# Design review: a minibinder for an Actinoplanes NucA/NucB domain protein

The starting design is a 94-residue helical minibinder that lays its first two helices against the target, a NucA/NucB deoxyribonuclease domain-containing protein from Actinoplanes. All structures and binding effects described here come from computation, not experiment.

Target sequence: MECVIPDYEPPWDVNATNRPTFIRHMQSAEASGLRGFYPGGTPLTRLTDAGLRDQNGNTACPDRVNWPRPPGHSCDEYPFRSTHQGAFTGGGSGRTFDWCQITALPTGITGPNGYSSCMILAGENSSAGGLLNSFYINNRVIENDAFYTWVE

Starting binder sequence: MLSIEQTDQIIVLFFFHMSDLVAGMPEEKLEDIALGGFEYVKEKNISEINEENVFEMAKFSYKKMQEVNPNLKDAEDLLKKIAKSIVEEIKAQQ

Predicted complex (target, then binder):
């Protein structure tokens, strides 16, 4: 195994002041025990295959026909679809949180296995995805590279 | 060149000002547009947060939105107002 040096890659540090509903979902996911949060023990690993990313996204966030979005909202998932720990490739069951406006998933679930879904403000969700992709490029996070998410 | 943090502040505020449009667009397309904003800053070596620079970034992003939805009309006057508002909002947060 190649050694993963925990502090070699900076964690993906998200700006809490710009994305309050995205940050709240990340905080809820962390508090529920999902993996990948700095400085926790198990990092996320980059997934680049487009088909598997689509399966991760569709598993956590079924399309608008099956899961209508509240006005101005879109469906966010954690771990991110661009990671092996995403909803399909990572396995496990879905969870949500009381404030997330998703009735199809249970609340109160804890532990590292699985994923969470949450309806958050669409602009926060989509711009966060752009920032994450910029992080991947700027830090050369290629297939199977490990990284953490850090919620400030 | 603008930092990643500075660029991100501009992009998030732009999406906020365009919230009705953003909510109606496919998420993957919006993520690509947001990433394109970081690439645009790098390509153009944008170095200051001012009305002129933010307006150019807004025009770039809006053009990408028009490629996703060709029914969107040119909005130069609106984009100028949004750029001014973004600059004011960022300076007010300092």
């Amino acid at each position: 195994m190649e050694c993963v040096i925990p502090d070699y890659e900076p964690p993906w540090d998200v700006n809490a002041t710009n994305r309050p509903t995205f940050i709240r979902h990340m905080q809820s996911a962390e508090a529920s025990g999902l993996r990948g949060f700095y400085p926790g023990g198990t990092p996320l690993t980059r997934l680049t295959d487009a088909g598997l990313r689509d399966q991760n996204g569709n598993t956590a966030c079924p399309d608008r026909v099956n899961w209508p979005r509240p006005p101005g909202h879109s469906c966010d998932e954690y771990p991110f679809r661009s990671t092996h720990q995403g909803a399909f490739t990572g396995g496990g069951s879905g969870r949500t949180f009381d404030w997330c406006q998703i009735t199809a998933l249970p609340t109160g679930i804890t532990g590292p296995n699985g994923y969470s879904s949450c309806m958050i403000l669409a602009g926060e969700n989509s711009s966060a995805g752009g920032l994450l992709n910029s992080f991947y490029i700027n830090n050369r996070v290629i297939e199977n590279d490990a990284f953490y998410t850090w919620v400030e | 060149m603008l930092s990643i943090e500075q660029t991100d502040q501009i992009i998030v505020l732009f999406f906020f000002h365009m919230s009705d449009l953003v909510a109606g667009m496919p998420e993957e397309k919006l993520e690509d547009i947001a990433l394109g904003g970081f690439e645009y800053v790098k390509e153009k070596n944008i170095s200051e947060i001012n009305e002129e620079n933010v307006f150019e970034m807004a025009k770039f992003s809006y053009k990408k939105m028009q490629e996703v939805n060709p029914n969107l009309k040119d909005a130069e006057d609106l984009l100028k107002k949004i750029a001014k508002s973004i600059v004011e909002e960022i300076k007010a947060q300092q």

The site centers on the target helix running from Ala122 to Asn138. Binder helix 1 lies along its early turns and reaches the target loops bearing Asn18, Arg19 and Gly72. Binder helix 2 covers the later turns and extends acidic side chains toward target Ser74 and Arg81. Each trial alters the template, meaning the best design so far, and is judged against it.

## Trial 1: L35D

Binder Leu35, in helix 2, rests against target Asn133, Ser134 and Ile137. Replacing it with aspartate is predicted to weaken binding greatly, and no reliable bound arrangement emerges. A short, charged side chain probably cannot cover Ile137 as leucine does, and would be costly to shield from water.

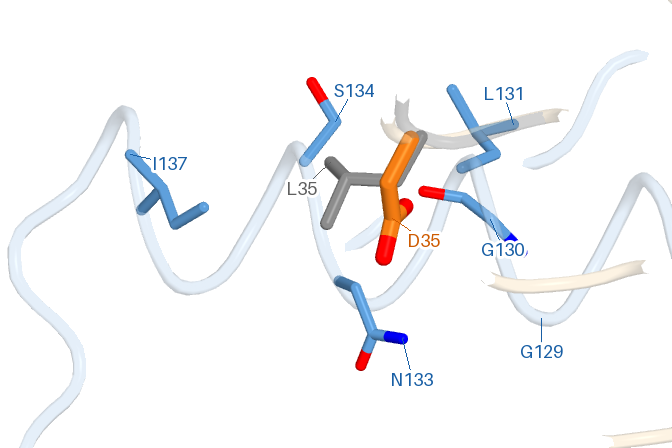
L35D laid onto the earlier design's pose near target Asn133, Ser134 and Ile137, with the old side chain gray, the new one orange and target residues blue. The close-ups each come from a single predicted structure, whose polar contacts are dashed; the text follows the consensus of the predictions, so the two can differ.

## Trial 2: A23I

Binder Ala23, near the end of helix 1, touches target Gly72. The isoleucine variant is a poorer predicted binder. Ile23 trades that contact for a backbone hydrogen bond to target Arg64, while binder Glu27 shifts toward target Ser126, losing its packing with Ser74 and its bond to the Cys75 backbone. The branched side chain may be too bulky for this corner.

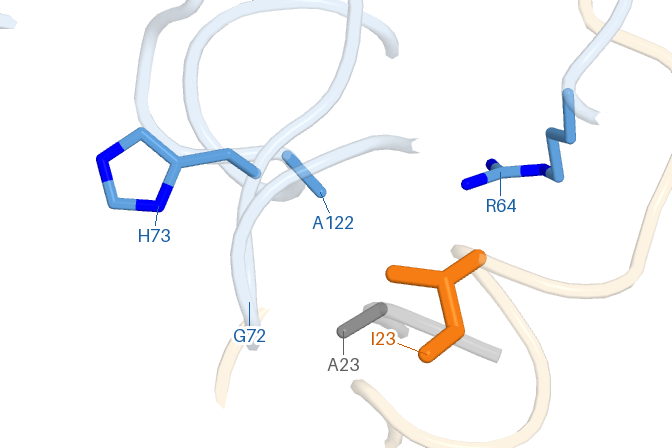
A23I beside target Arg64, Gly72, His73 and Ala122.

## Trial 3: Q9N+E31T

Binder Gln9 grazes target Asn18, while binder Glu31 forms a salt bridge with target Arg81 and lies against Ser126 and Gly129. Together the changes are predicted to diminish binding severely, leaving the binder's placement uncertain. Losing glutamate's charge and reach is a plausible cause, but the two effects cannot be separated.

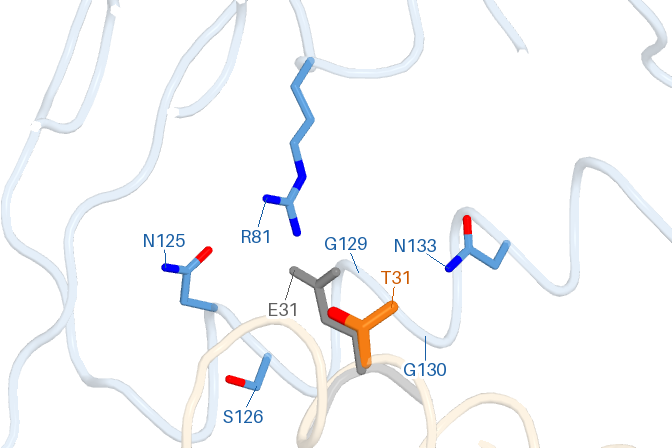
E31T laid onto the earlier design's pose, near target Arg81, Ser126 and Gly129.

## Trial 4: A23I+E39R

The change at binder Ala23, next to target Gly72, now comes with a charge reversal at binder Glu39, which skims target Ile137. The result is a much poorer predicted binder. Ile23 touches Gly72 and bonds to target Arg64 through its backbone, and Arg39 still only skims Ile137. Binder Glu27 again loses its packing with target Ser74, though it gains a salt bridge to Arg81. Since A23I alone costs less, E39R seems to add a penalty that its contacts do not explain.

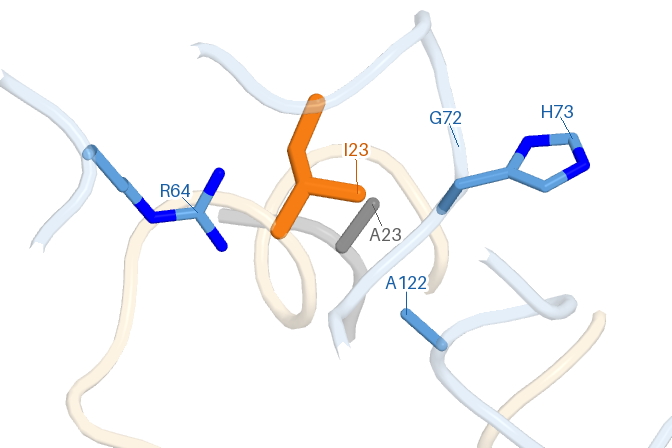
A23I with target Arg64, Gly72, His73 and Ala122.

## Trial 5: F38L

Binder Phe38, in helix 2, covers target Leu131 and Ser134. Leucine here is predicted to weaken binding. It keeps Leu131 but loses Ser134, and a new hydrogen bond from binder Asp8 to target Asn18 does not compensate. The broad aromatic ring likely spans this patch better than a smaller aliphatic group.

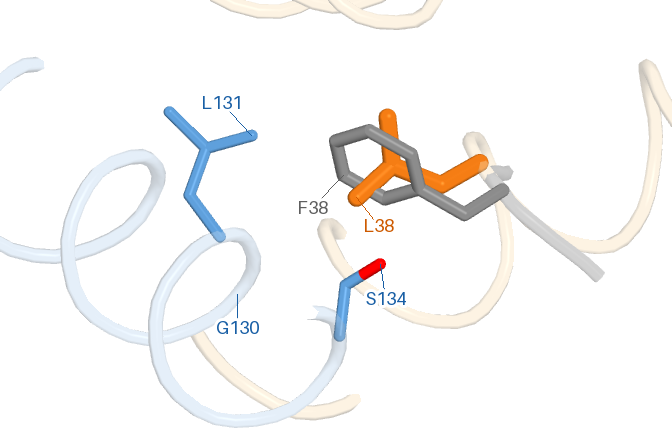
F38L against target Gly130, Leu131 and Ser134.

## Trial 6: D8W

Binder Asp8, in helix 1, makes a salt bridge with target Arg19 and touches Leu131. With tryptophan, predicted binding is far weaker, and the complex cannot be modelled with confidence. The change removes the charge that pairs with Arg19, and the large indole may also crowd the site.

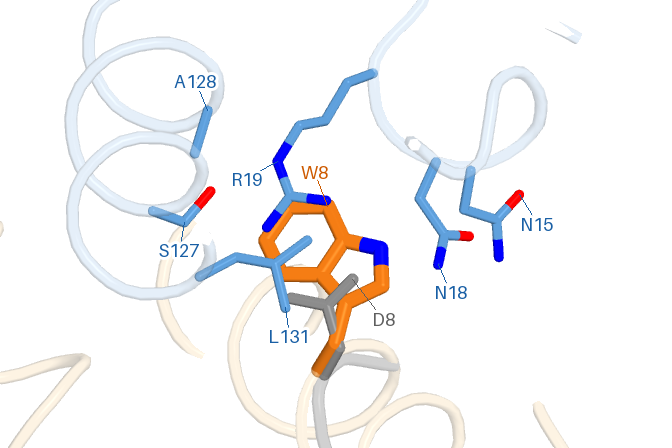
D8W laid onto the earlier design's pose, near target Asn18, Arg19 and Leu131.

## Trial 7: A23L+F38Q

These changes affect binder Ala23, by target Gly72, and binder Phe38, over target Leu131 and Ser134. The pair is predicted to diminish binding sharply, with no dependable docking. Added bulk at 23 and loss of the ring at 38 both echo earlier setbacks, but neither change is tested alone.

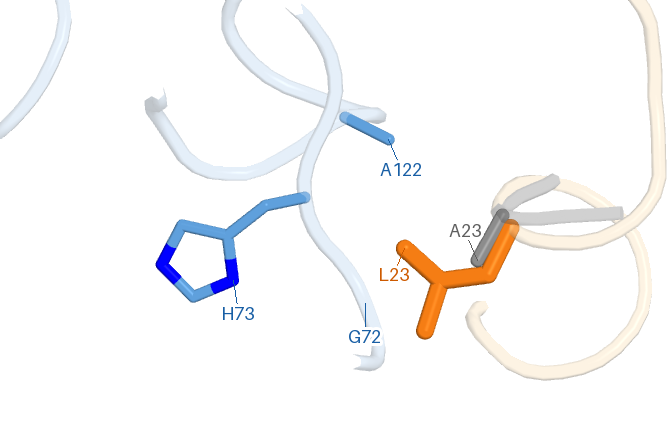
A23L laid onto the earlier design's pose, beside target Gly72, His73 and Ala122.

## Trial 8: E31L

This time binder Glu31, which pairs with target Arg81 and meets Ser126 and Gly129, changes by itself. The leucine variant is a far poorer predicted binder and has no well-defined position on the target. Like threonine in trial 3, leucine lacks a carboxylate, suggesting that this polar spot near an arginine prefers an acid.

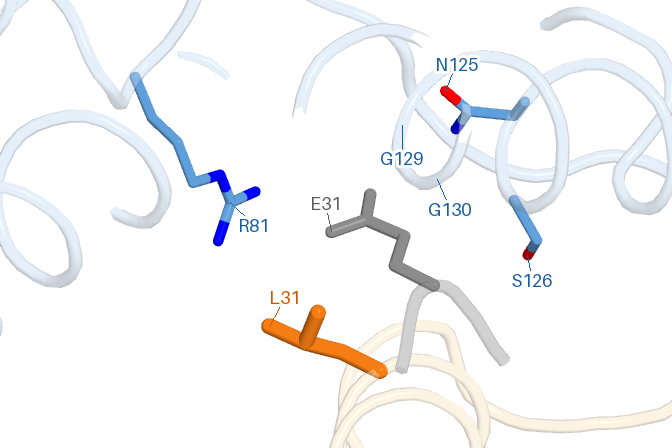
E31L near target Arg81, Ser126 and Gly129.

## Trial 9: S19Q+D20E

Binder Ser19 and Asp20 sit in helix 1, neither in lasting contact with the target. Lengthening both is predicted to strengthen binding, and this variant becomes the template. Gln19 reaches target Gly72, while Glu20 stays out of contact. Binder Val12 gains target Arg19 and binder Lys42 hydrogen-bonds to target Asn138, though binder Glu27 loses its bond to target Cys75. Glutamine's reach may help, as may the greater helix-forming tendency of both new residues, so credit belongs to the pair.

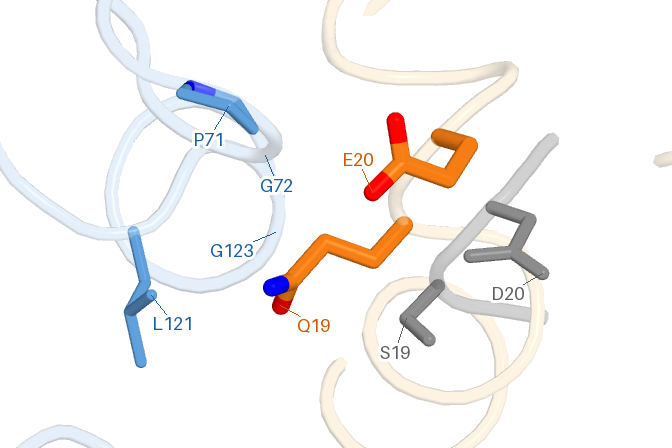
S19Q+D20E with target Pro71, Gly72, Leu121 and Gly123.

## Trial 10: I11L

Binder Ile11, in helix 1, only brushes target Ser127. Its isomer leucine is predicted to weaken binding substantially. Leu11 falls out of contact, binder Glu31 loses target Ser126, and binder Lys42 loses target Asn138, while binder Glu27 regains target Cys75. Leucine's different shape may shift the helices, but these modest differences do not readily account for so large an effect.

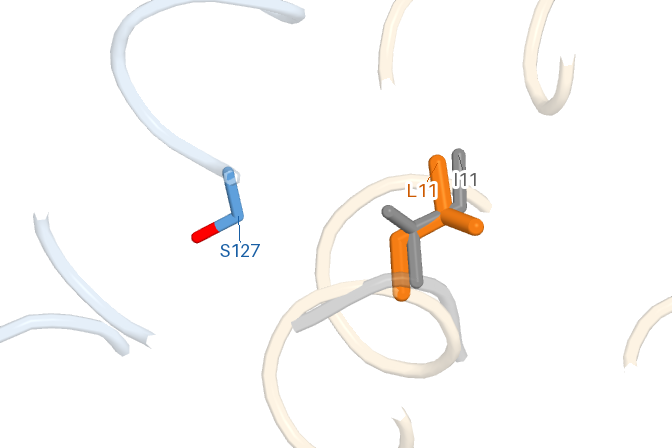
I11L next to target Ser127.

## Trial 11: G36A

Binder Gly36 lies in helix 2 without a persistent target contact. Alanine leaves predicted binding essentially unchanged, so the template stays. Ala36 is also clear of the target, although binder Glu27 recovers its bond to the target's Cys75 backbone. The extra methyl group appears to be simply tolerated.

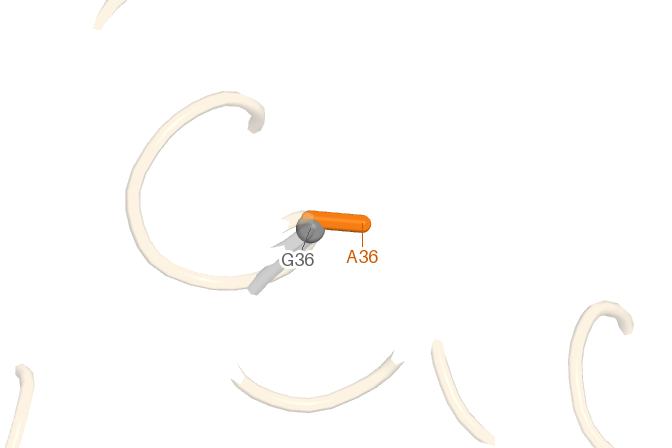
G36A, with no target residue close enough to be drawn.

## Trial 12: L35D

Binder Leu35, still against target Asn133, Ser134 and Ile137, is changed to aspartate in the newer template. Once again the variant is a much poorer predicted binder, without a trustworthy bound model. The repeat supports the inference that this patch needs nonpolar cover.

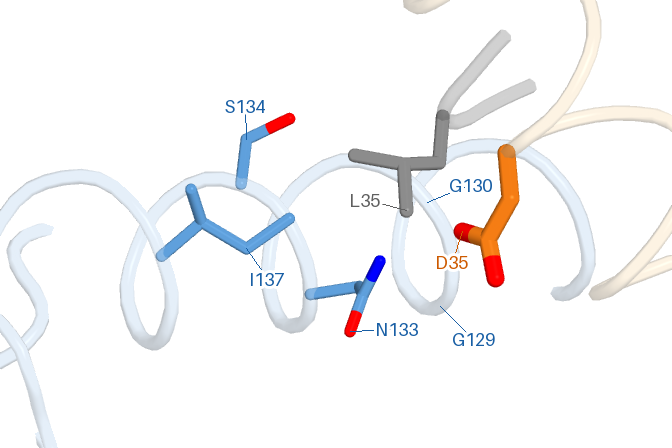
L35D near target Asn133, Ser134 and Ile137.

## Trial 13: G24A

Binder Gly24, at the end of helix 1, makes glancing contact with target Arg64. Alanine is predicted to boost binding and is carried into the template. Ala24 has no consistent target contact, so the interface offers no direct explanation. Alanine may instead steady the helix end by limiting backbone flexibility.

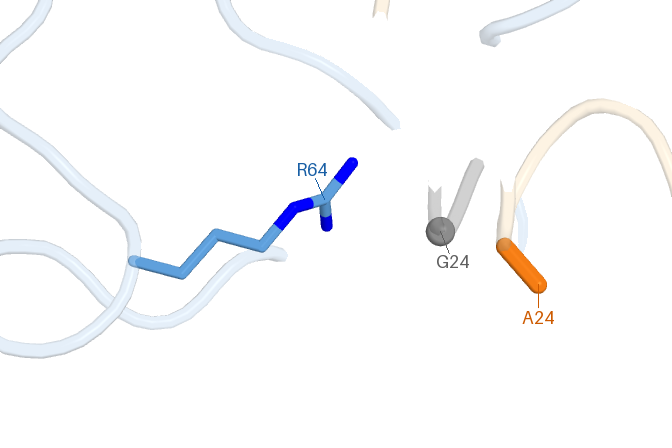
G24A near target Arg64.

## Trial 14: L30G

Binder Leu30, in helix 2, leans on target Ser126. Removing its side chain is predicted to strengthen binding greatly, giving a new template. Gly30 hardly meets Ser126, but polar contacts appear nearby. Binder Gln19 hydrogen-bonds to the target's Ala122 backbone, and target Arg64 gains a hydrogen bond from the backbone of binder Met25 and a salt bridge with binder Glu27. Leucine may have acted as a spacer, keeping this end of the binder from settling against the target.

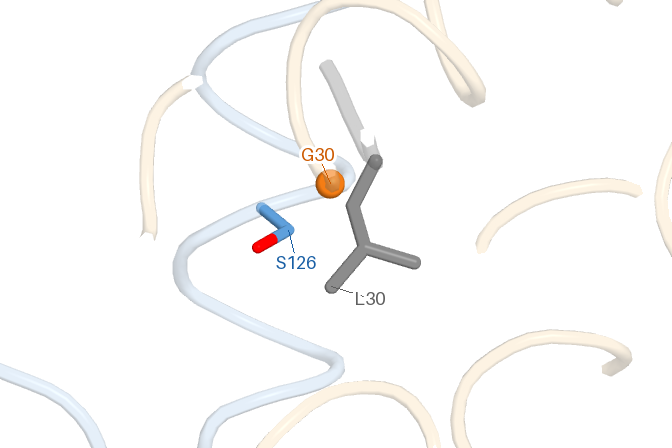
L30G beside target Ser126.

## Trial 15: I11E

Binder Ile11, at the fringe of target Ser127, becomes glutamate. Predicted binding stays about level, and the template is kept. Glu11 brushes Ser127 just as lightly. Binder Gln19 gains target Leu121 and binder Glu27 gains packing with target Cys75, while binder Glu31 loses target Ser126. Position 11 apparently need not be hydrophobic, so leucine's penalty, seen in an earlier template, may reflect its particular shape.

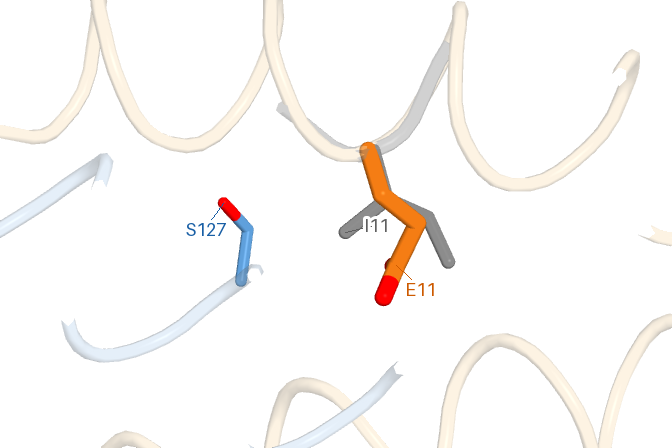
I11E next to target Ser127.

## The final design

The best design comes from trial 14 and carries S19Q+D20E+G24A+L30G. It is a far better predicted binder than the start, with a confidently modelled interface.

Final binder sequence: MLSIEQTDQIIVLFFFHMQELVAAMPEEKGEDIALGGFEYVKEKNISEINEENVFEMAKFSYKKMQEVNPNLKDAEDLLKKIAKSIVEEIKAQQ

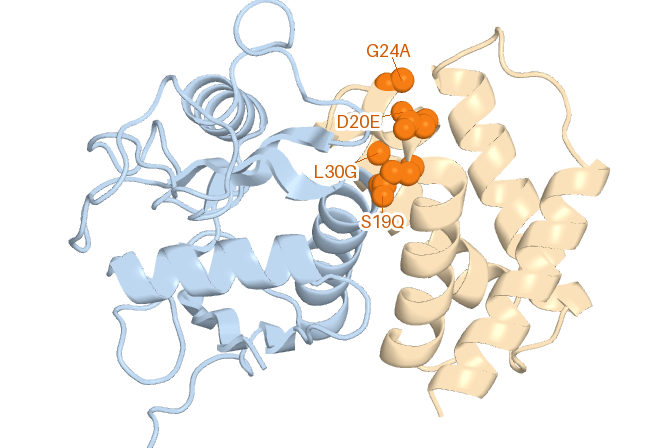
The final complex, with the target pale blue, the binder pale orange and side chains that differ from the start as orange spheres.

## What this target wants

The predictions favor nonpolar cover along the target helix, flanked by acids facing the target's arginines. Binder Leu35 should stay hydrophobic against target Ile137, and binder Phe38 aromatic over target Gly130, Leu131 and Ser134. Binder Val12 and Phe15 also pack into the site, though neither is varied.

Among the acids, binder Asp8 pairs with target Arg19, and binder Glu27 with target Arg64 and Arg69. Binder Glu31 is worth keeping too, although in the final model it lies against target Ser126 and Gly129 without its original Arg81 salt bridge. Binder Lys42 adds a hydrogen bond to target Asn138.

Around the binder's turn between helices 1 and 2, the predictions favor a close fit: alanine at 23 and 24, glycine at 30, and Gln19, introduced with Glu20, reaching the target backbone at Ala122 and Gly123. They disfavor bulk at binder positions 8, 23 and 30, aspartate at 35, loss of the ring at 38 or the acid at 31, leucine at 11, and probably arginine at 39.